A lone arginine on a loop of the target, an AB hydrolase-1 domain-containing protein, forms the only salt bridge with the starting nanobody. The rest of the site includes a largely hydrophobic strand and neighbouring helices. Every structure and change in binding described here is computed rather than measured.

Target sequence: MFDGFTLDRIDVGTATLRVRHGGSGPPIVLLHGHPRTHVTWQHVAPALAAEHTVVCPDLRGYGRSSKPPAGDDFSGYGKRAMAGDIVALMARLGHERFAVAGHDRGCYVAMRLALDHPSAVSHLAVLDGVPIGEALARADARFAARW

Starting nanobody: QVQLVESGGGLVQAGGSLRLSCAASGRTSSILAMGWFRQAQGKEREFVATIIIILDKTYYTNSVKGRFTISRDDATNTVYLQMNSLKPEDTAIYYCAATNLVSLDYYSLESLYAYWGQGTQVTVSS

Folding the sequences together gives this model.
């Protein structure tokens, strides 16, 4: 499971995230849905790693990532807070600009990322009912590799 | 699965106007962009316009800027192409296209669009 990937815990300031990452090439972060963890990507991520740097975090409050307090208005678990975690995570891994794909409820975090941090997002994919491998096959491997 | 149905094509004199419609049905919540491509007889299909829905940003090929306007009705999952000041070189089959994958730099790449309509003919007479 996740052959050739590194398993880390990375402090992003507002949370500590458990992250599987590996591969080389243009970076892509894969965001799981509720009540899942990064393990939902166990078959897709190794295939993508041949041509991409692939990052699969547990979102805050999921799996083995930290579970910060919700705050007075539950803002600590909103899509905006989770999107900020991902920007900080990718920056700590050396990536200022990256593709993001979301599955199930993870697509809302991915969409919030593109809205709040448009300079950080090169590509946005929503995988509600469509596997990421199928979506990326349409994007020509040479095109994706240039990024 | 997503189905796209175009309408509004037809014959119009040069200088005239047409409005194309594209209704999306099926699993539309995953659609991030909808746009239009066209193919004139004997030519490659070319990009015309797209709207990146979540960013509410529109893009146009240079030859239609100022003449064509793409817009969207959220309530009906319908995208429109208002075509004004039509020229004979706008004669083509116009295809609606949609995608759940966008490149924020290369929004005009045909290969990014997963779903396609059957096309509607636009003919501009001189």
């Amino acid at each position: 499971m996740f052959d050739g990937f590194t398993l880390d815990r990375i402090d992003v300031g507002t949370a500590t995230l458990r992250v599987r990452h590996g591969g080389s090439g243009p970076p892509i972060v894969l965001l799981h849905g509720h009540p899942r963890t990064h393990v939902t990507w166990q078959h897709v991520a190794p295939a993508l790693a041949a041509e991409h740097t692939v990052v699969c975090p547990d979102l805050r409050g999921y799996g083995r990532s930290s579970k910060p307090p919700a705050g007075d208005d539950f803002s600590g678990y909103g899509k905006r807070a989770m999107a900020g975690d991902i920007v900080a995570l990718m920056a700590r891994l050396g990536h200022e600009r990256f593709a993001v794909a979301g599955h199930d409820r993870g697509c809302y975090v991915a969409m919030r990322l593109a809205l709040d941090h448009p300079s950080a997002v090169s590509h946005l994919a929503v995988l509600d009912g469509v596997p990421i491998g199928e979506a990326l096959a349409r994007a020509d491997a040479r095109f994706a590799a240039r990024w | 699965q997503v189905q796209l149905v175009e309408s509004g094509g037809g014959l119009v004199q040069a200088g005239g106007s047409l409005r194309l419609s594209c209704a999306a049905s099926g699993r539309t919540s995953s659609i991030l962009a909808m746009g239009w491509f066209r193919q004139a007889q004997g030519k490659e299909r070319e990009f015309v316009a797209t709207i990146i829905i979540i960013l509410d940003k529109t893009y146009y090929t240079n030859s239609v800027k100022g003449r064509f306007t793409i817009s969207r009705d959220d309530a009906t999952n319908t995208v429109y192409l208002q075509m004004n000041s039509l020229k004979p070189e706008d004669t083509a089959i116009y295809y609606c296209a949609a995608t759940n994958l966008v490149s924020l730099d290369y929004y005009s790449l045909e290969s990014l669009y997963a779903y396609w309509g059957q096309g509607t003919q636009v003919t501009v007479s001189s």

Numbering runs sequentially along each chain, without an antibody scheme, and residues are the nanobody's unless marked as the target's. At the start, CDR3 pairs backbone to backbone with target residues 122 to 126, and Asp105 bridges to target Arg97. CDR1 rests against the same strand and the following loop, while CDR2 meets target Met111 and Leu115. Each variant is built on the best design so far, the incumbent.

## Variant 1: positions 101 and 104

With phenylalanine in place of Leu101 and arginine in place of Leu104, both in CDR3, predicted affinity is lower than the incumbent's. Leu101 only grazes the target, whereas Leu104 packs against target Val121. The variant has no reliable pose. A charge may suit that greasy spot poorly, but neither swap is tested alone.

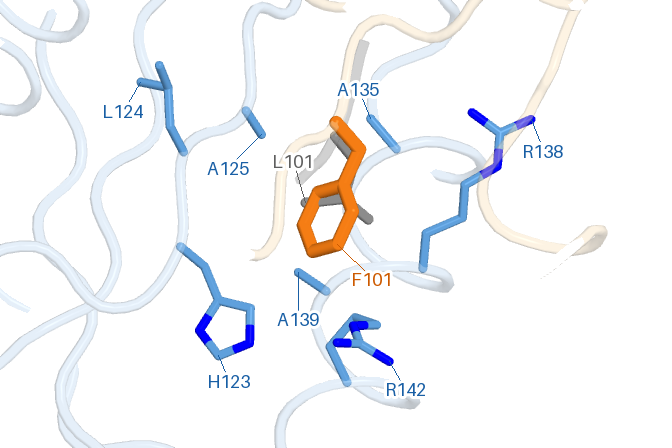
Phenylalanine in place of Leu101 near target Leu124, Ala125 and Arg138, with the old side chain gray, the new one orange and target residues blue. Throughout, dashed lines are the polar contacts of just the one model drawn; some don't hold up in repeat predictions, and the text doesn't count them.

## Variant 2: positions 101 and 105

Phenylalanine in place of Leu101, with lysine in place of Asp105: predicted binding goes down. Again the pose is uncertain. Lysine would face target Arg97 with a like charge, a plausible cause, though the phenylalanine may contribute.

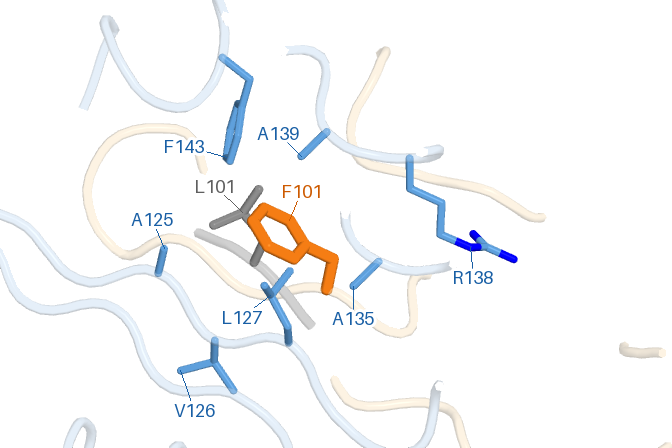
Phenylalanine in place of Leu101 near target Ala125, Ala135 and Arg138.

## Variant 3: position 105

Once tyrosine is in place of Asp105, the binder is expected to grip more loosely than the incumbent. No convincing pose emerges. This swap stands alone, which suggests that the salt bridge to target Arg97 matters.

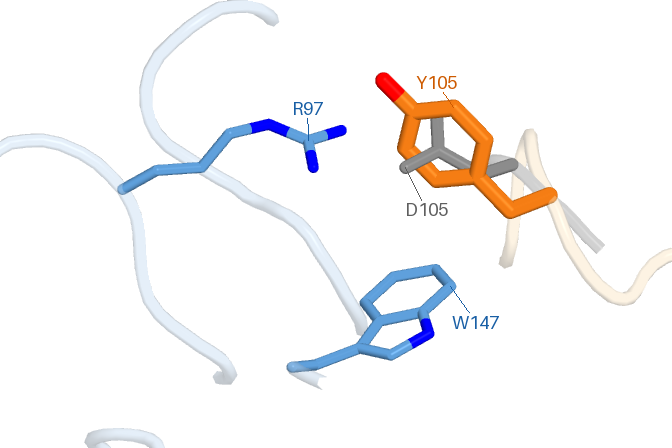
Tyrosine in place of Asp105, laid onto the earlier pose, with target Arg97 and Trp147.

## Variant 4: position 105

Phenylalanine in place of Asp105 is predicted to be detrimental to binding. Its pose is also unresolved. With or without a hydroxyl, a ring seems a poor substitute for the carboxylate facing target Arg97.

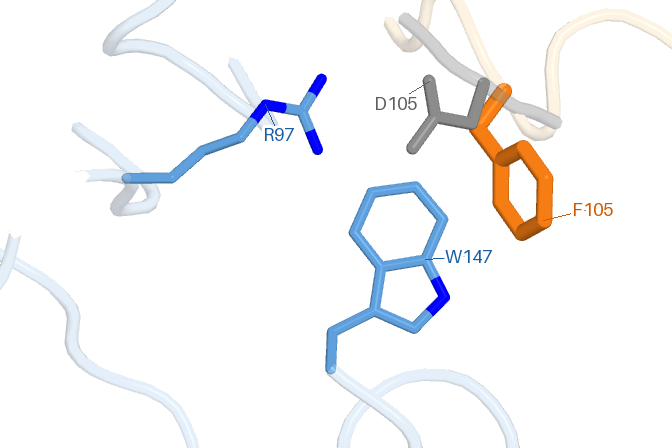
Phenylalanine in place of Asp105, laid onto the earlier pose, with target Arg97 and Trp147.

## Variant 5: positions 54 and 111

Phenylalanine in place of Ile54 and arginine in place of Ser111 leave the modelled hold tighter. In CDR2, isoleucine packs only on target Met111, while the ring also reaches target Ala114, Leu115 and Leu124. In CDR3, Ser111 skims target Arg138 and Ala139, and Arg111 finds no stable partner. The binder's Ala114 stops packing on target Arg138. Fuller hydrophobic packing is the likelier explanation, although the swaps are not separated. Both carry forward.

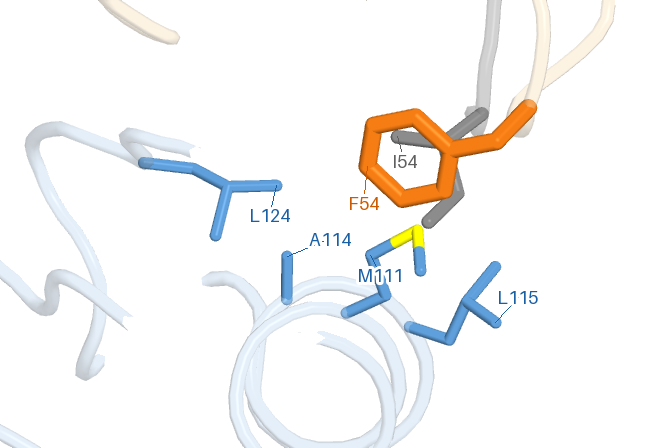
Phenylalanine in place of Ile54 among target Met111, Ala114, Leu115 and Leu124.

## Variant 6: positions 29 and 109

With tyrosine in place of Ser29 and valine in place of Leu109, computed affinity is about the same as the incumbent's. In CDR1, tyrosine turns a faint contact with target Asp128 into packing and a hydrogen bond. Valine brushes target Trp147, where leucine had no steady contact. Leu101 and Tyr106 gain packing, but Phe54 loses target Met111 and Leu55 loses target Leu115, so the changes may cancel. The incumbent stays.

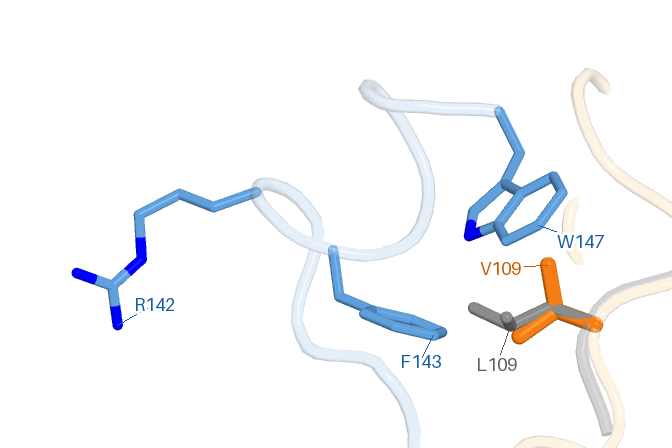
Valine in place of Leu109 near target Arg142, Phe143 and Trp147.

## Variant 7: position 30

Arginine in place of Ser30: predicted binding drops sharply. This CDR1 serine lightly touches target Val126 and Asp128, and the variant cannot be placed with confidence. Such slight contacts do not explain the loss, though serine may help shape the loop.

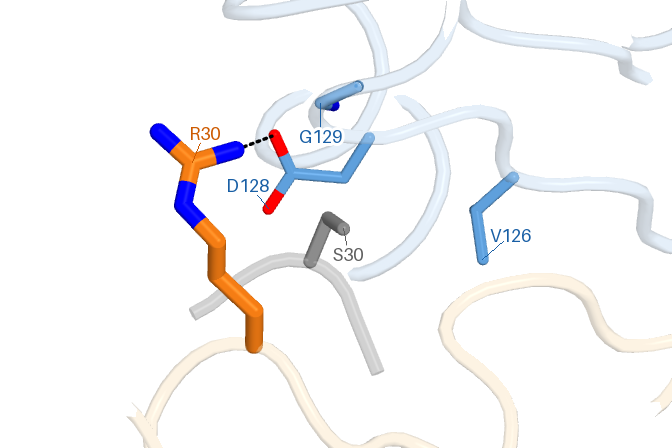
Arginine in place of Ser30 near target Val126, Asp128 and Gly129.

## Variant 8: position 104

Once phenylalanine is in place of Leu104, the binder is predicted to grip more tightly. The backbone hydrogen bond to target Ser122 remains, and packing extends from target Val121 to target Ala114, His123 and Leu124. A flat, nonpolar ring appears to fill the space between helix and strand better than leucine. This becomes the incumbent.

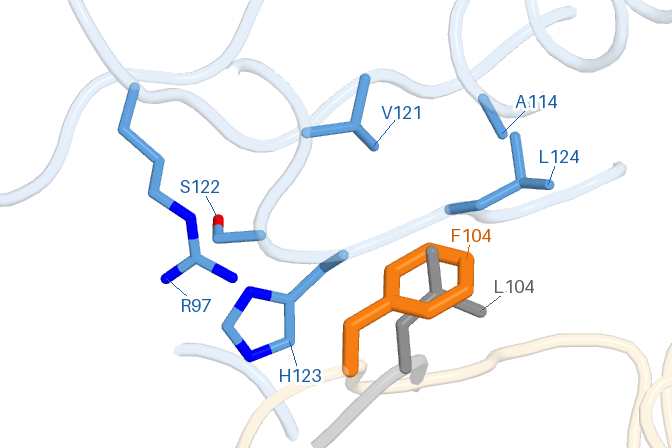
Phenylalanine in place of Leu104 beside target Ala114, Val121, His123 and Leu124.

## Variant 9: position 114

Tyrosine in place of the binder's Ala114 is expected to be roughly neutral for binding. Alanine grazes target Arg138 and Arg142, and tyrosine makes no lasting contact, so its bulk apparently goes unused. It is not kept.

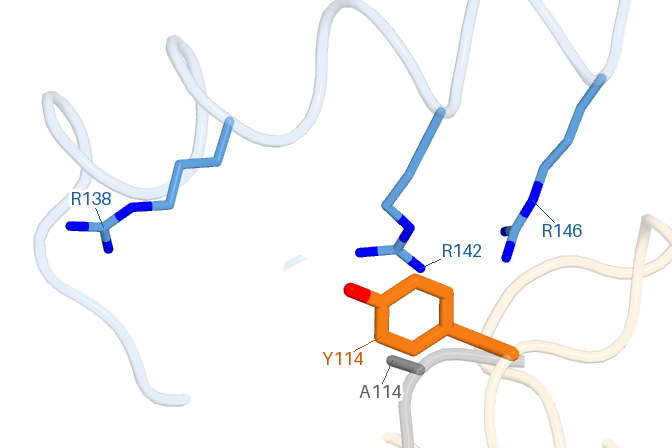
Tyrosine in place of binder Ala114 near target Arg138, Arg142 and Arg146.

## Variant 10: positions 30 and 104

Threonine in place of Ser30 and tryptophan in place of Phe104 leave the predicted hold far looser. No dependable pose results. Tryptophan may be too large for the niche around target Val121, or branched threonine may disturb CDR1.

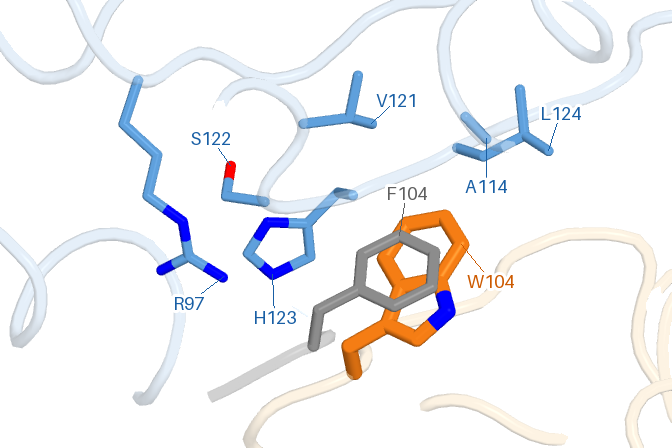
Tryptophan in place of Phe104 near target Ala114, Val121, His123 and Leu124.

## Variant 11: positions 30 and 102

With glycine in place of Ser30 and tyrosine in place of Val102, modelled affinity is much lower. Val102 pairs its backbone with target Leu124, and the variant's pose is too uncertain to show whether that survives. Glycine could slacken CDR1 and tyrosine could upset the pairing, but their effects cannot be separated.

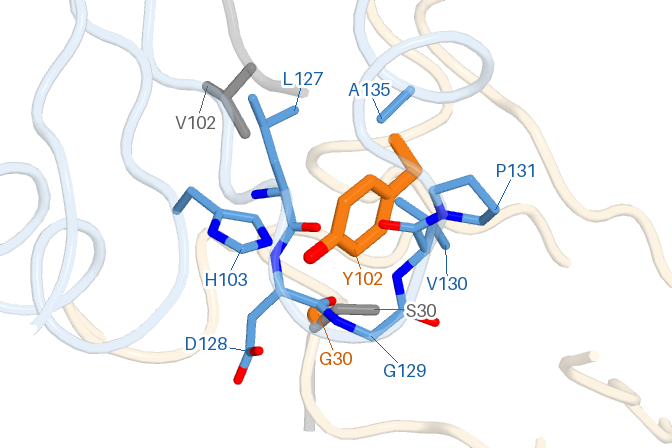
Glycine in place of Ser30 and tyrosine in place of Val102, laid onto the earlier pose, with target Leu127, Asp128 and Val130.

## Variant 12: positions 104 and 106

Histidine in place of Phe104, with tryptophan in place of Tyr106: computed binding falls steeply. Both original rings pack on the target, Tyr106 against its Trp147, and the variant has no trustworthy pose. Smaller, more polar histidine may suit the hydrophobic niche poorly, though tryptophan could share the blame.

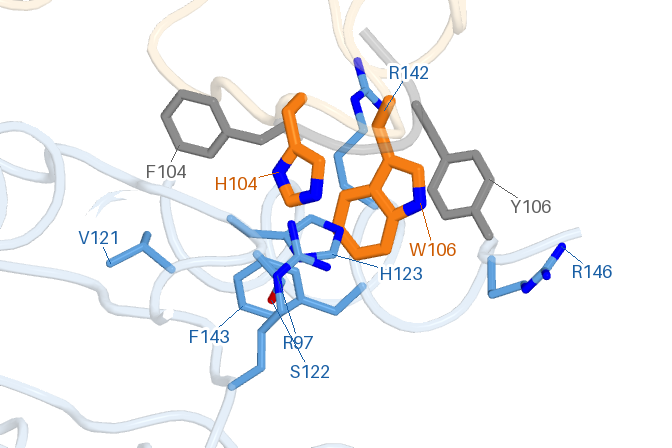
Histidine in place of Phe104 and tryptophan in place of Tyr106, laid onto the earlier pose, with target Val121, His123 and Phe143.

## Variant 13: position 106

Once glutamate is in place of Tyr106, the binder is expected to grip more tightly. Packing on target Trp147 disappears and glutamate has no steady partner, while Asn100 gains a hydrogen bond to target Arg142. The contacts explain little here, though negative charge may suit the nearby target arginines. The swap carries forward.

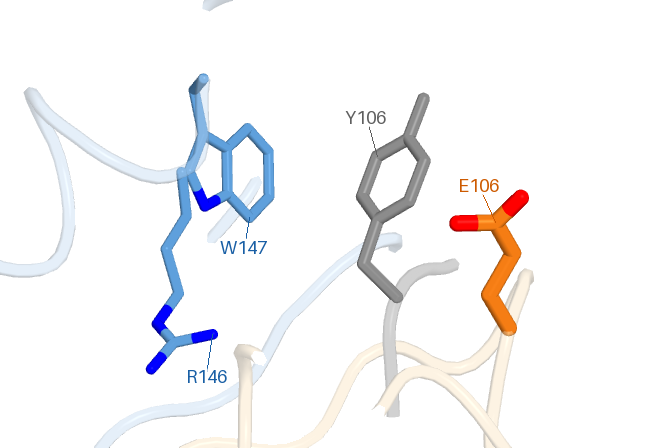
Glutamate in place of Tyr106 near target Arg146 and Trp147.

## Variant 14: positions 103 and 112

Tryptophan in place of Ser103, together with valine in place of Leu112, is predicted to be highly detrimental. Ser103 hydrogen-bonds to and packs on target His123, whereas Leu112 only skims target Arg142 and Arg146. The new pose is unclear. Crowding along the paired strand is a plausible but unisolated cause.

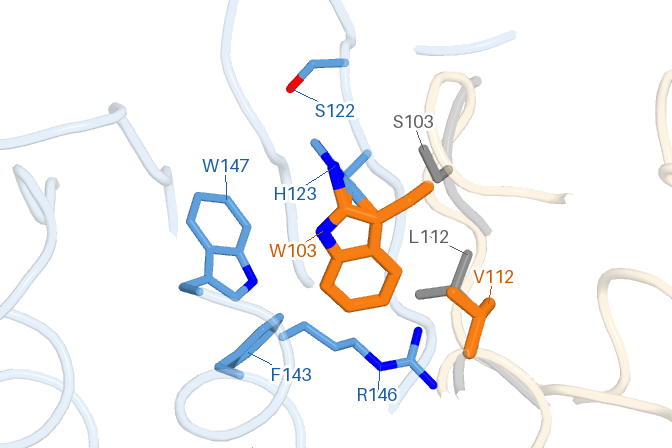
Tryptophan in place of Ser103 and valine in place of Leu112, with target His123, Phe143 and Arg146.

## Variant 15: positions 102 and 104

Tyrosine in place of Val102 and isoleucine in place of Phe104 leave the computed hold much looser. Tyrosine keeps the backbone bond to target Leu124 and adds packing there. Isoleucine, however, loses the ring's packing and the backbone bond to target Ser122, retaining only glancing contacts. CDR2 also loses contact with target Met111 and Leu115. The damage seems centred on position 104, although tyrosine may play a part.

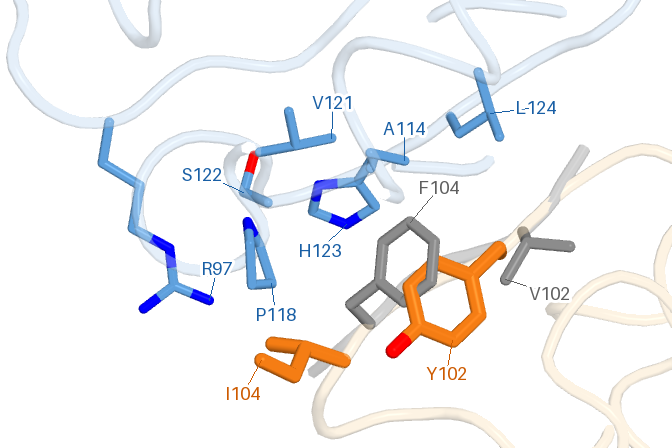
Tyrosine in place of Val102 and isoleucine in place of Phe104, with target Val121, Ser122 and Leu124.

## Variant 16: positions 55 and 114

With methionine in place of Leu55 and glutamate in place of the binder's Ala114, predicted affinity is higher. Methionine packs on target Leu115, as leucine does. Alanine grazes target Arg142, and glutamate grazes target Arg146 too, without a salt bridge. Phe54 loses target Ala114, and Asn100 loses its bond to target Arg142. The contacts do not account for the gain, which could reflect longer-range attraction or methionine's flexibility. Both swaps are kept.

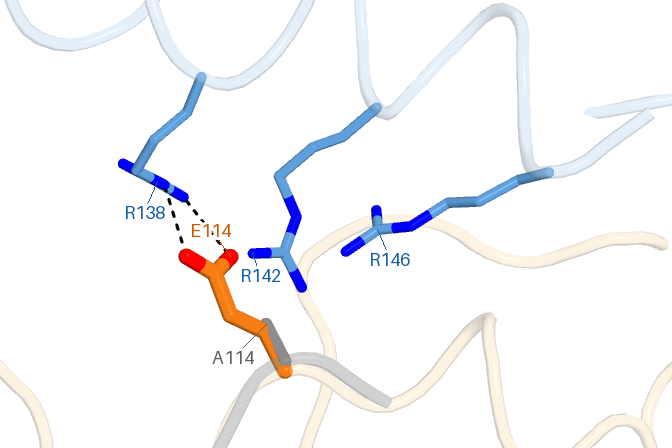
Glutamate in place of binder Ala114 near target Arg138, Arg142 and Arg146.

## Variant 17: positions 101 and 105

Tyrosine in place of Leu101, with leucine in place of Asp105: modelled binding goes far down. Tyrosine adds target Arg142 and Phe143 to the existing packing on target Ala125 and Arg146. Leu105 rests on target Ser122, and the salt bridge is gone. Phe54 and Asn100 regain their lost contacts, but Phe104 leaves target His123 and Leu124, and Arg27 loses its bond to target Gly129. The added packing apparently cannot offset these losses.

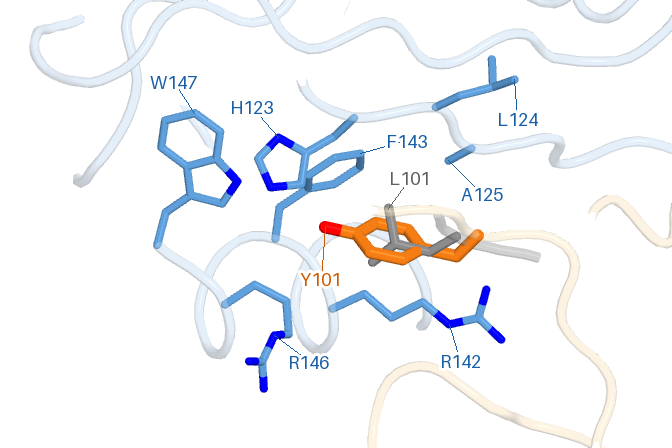
Tyrosine in place of Leu101 among target Ala125, Arg142, Phe143 and Arg146.

## Variant 18: position 111

Once tyrosine is in place of Arg111, the binder is expected to grip about as tightly as the incumbent. Arginine brushes target Arg146 and Trp147, while tyrosine packs on target Arg146. This peripheral contact seems to add little, and arginine stays.

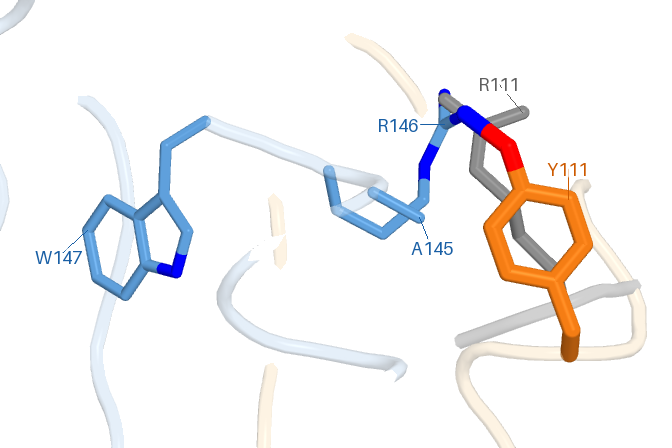
Tyrosine in place of Arg111 near target Ala145, Arg146 and Trp147.

## What the target favors

The best design is variant 16, carrying Phe54, Met55, Phe104, Glu106, Arg111 and Glu114. It is predicted to bind far better than the starting nanobody, with moderate confidence in its modelled interface.

Final sequence: QVQLVESGGGLVQAGGSLRLSCAASGRTSSILAMGWFRQAQGKEREFVATIIIFMDKTYYTNSVKGRFTISRDDATNTVYLQMNSLKPEDTAIYYCAATNLVSFDEYSLERLYEYWGQGTQVTVSS

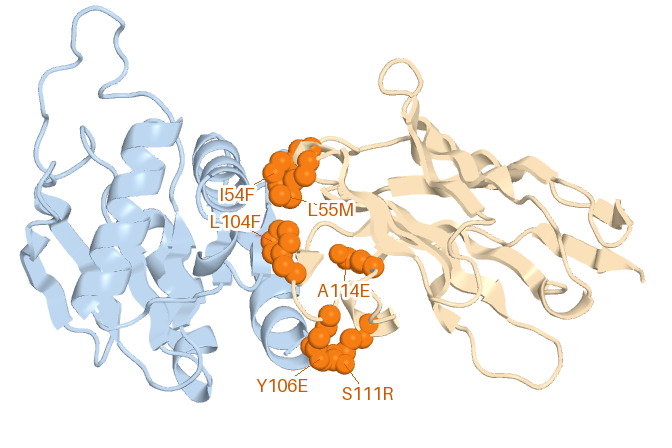
The final complex, with the target pale blue, the binder pale orange and side chains that differ from the start as orange spheres.

The predictions favor a CDR3 that pairs with the target's strand through Asn100, Val102 and Phe104. Position 104 does best with phenylalanine, filling the niche by target Val121 and Leu124, and position 105 with aspartate, facing target Arg97. Hydrophobic Leu32, Phe54 and Met55 cover the patch around target Met111 and Leu115, while Arg27 holds the loop at target Gly129. Glutamate is favored at 106 and possibly at 114, near the target's arginine-bearing helix.

The predictions argue against replacing Asp105 or Ser30, since every variant that does so fares worse. Bulky rings at 101 to 103, and arginine, tryptophan, histidine or isoleucine at 104, also look unfavorable, though each appears only alongside another swap. Tyrosine at 111 or 114 brings no predicted gain.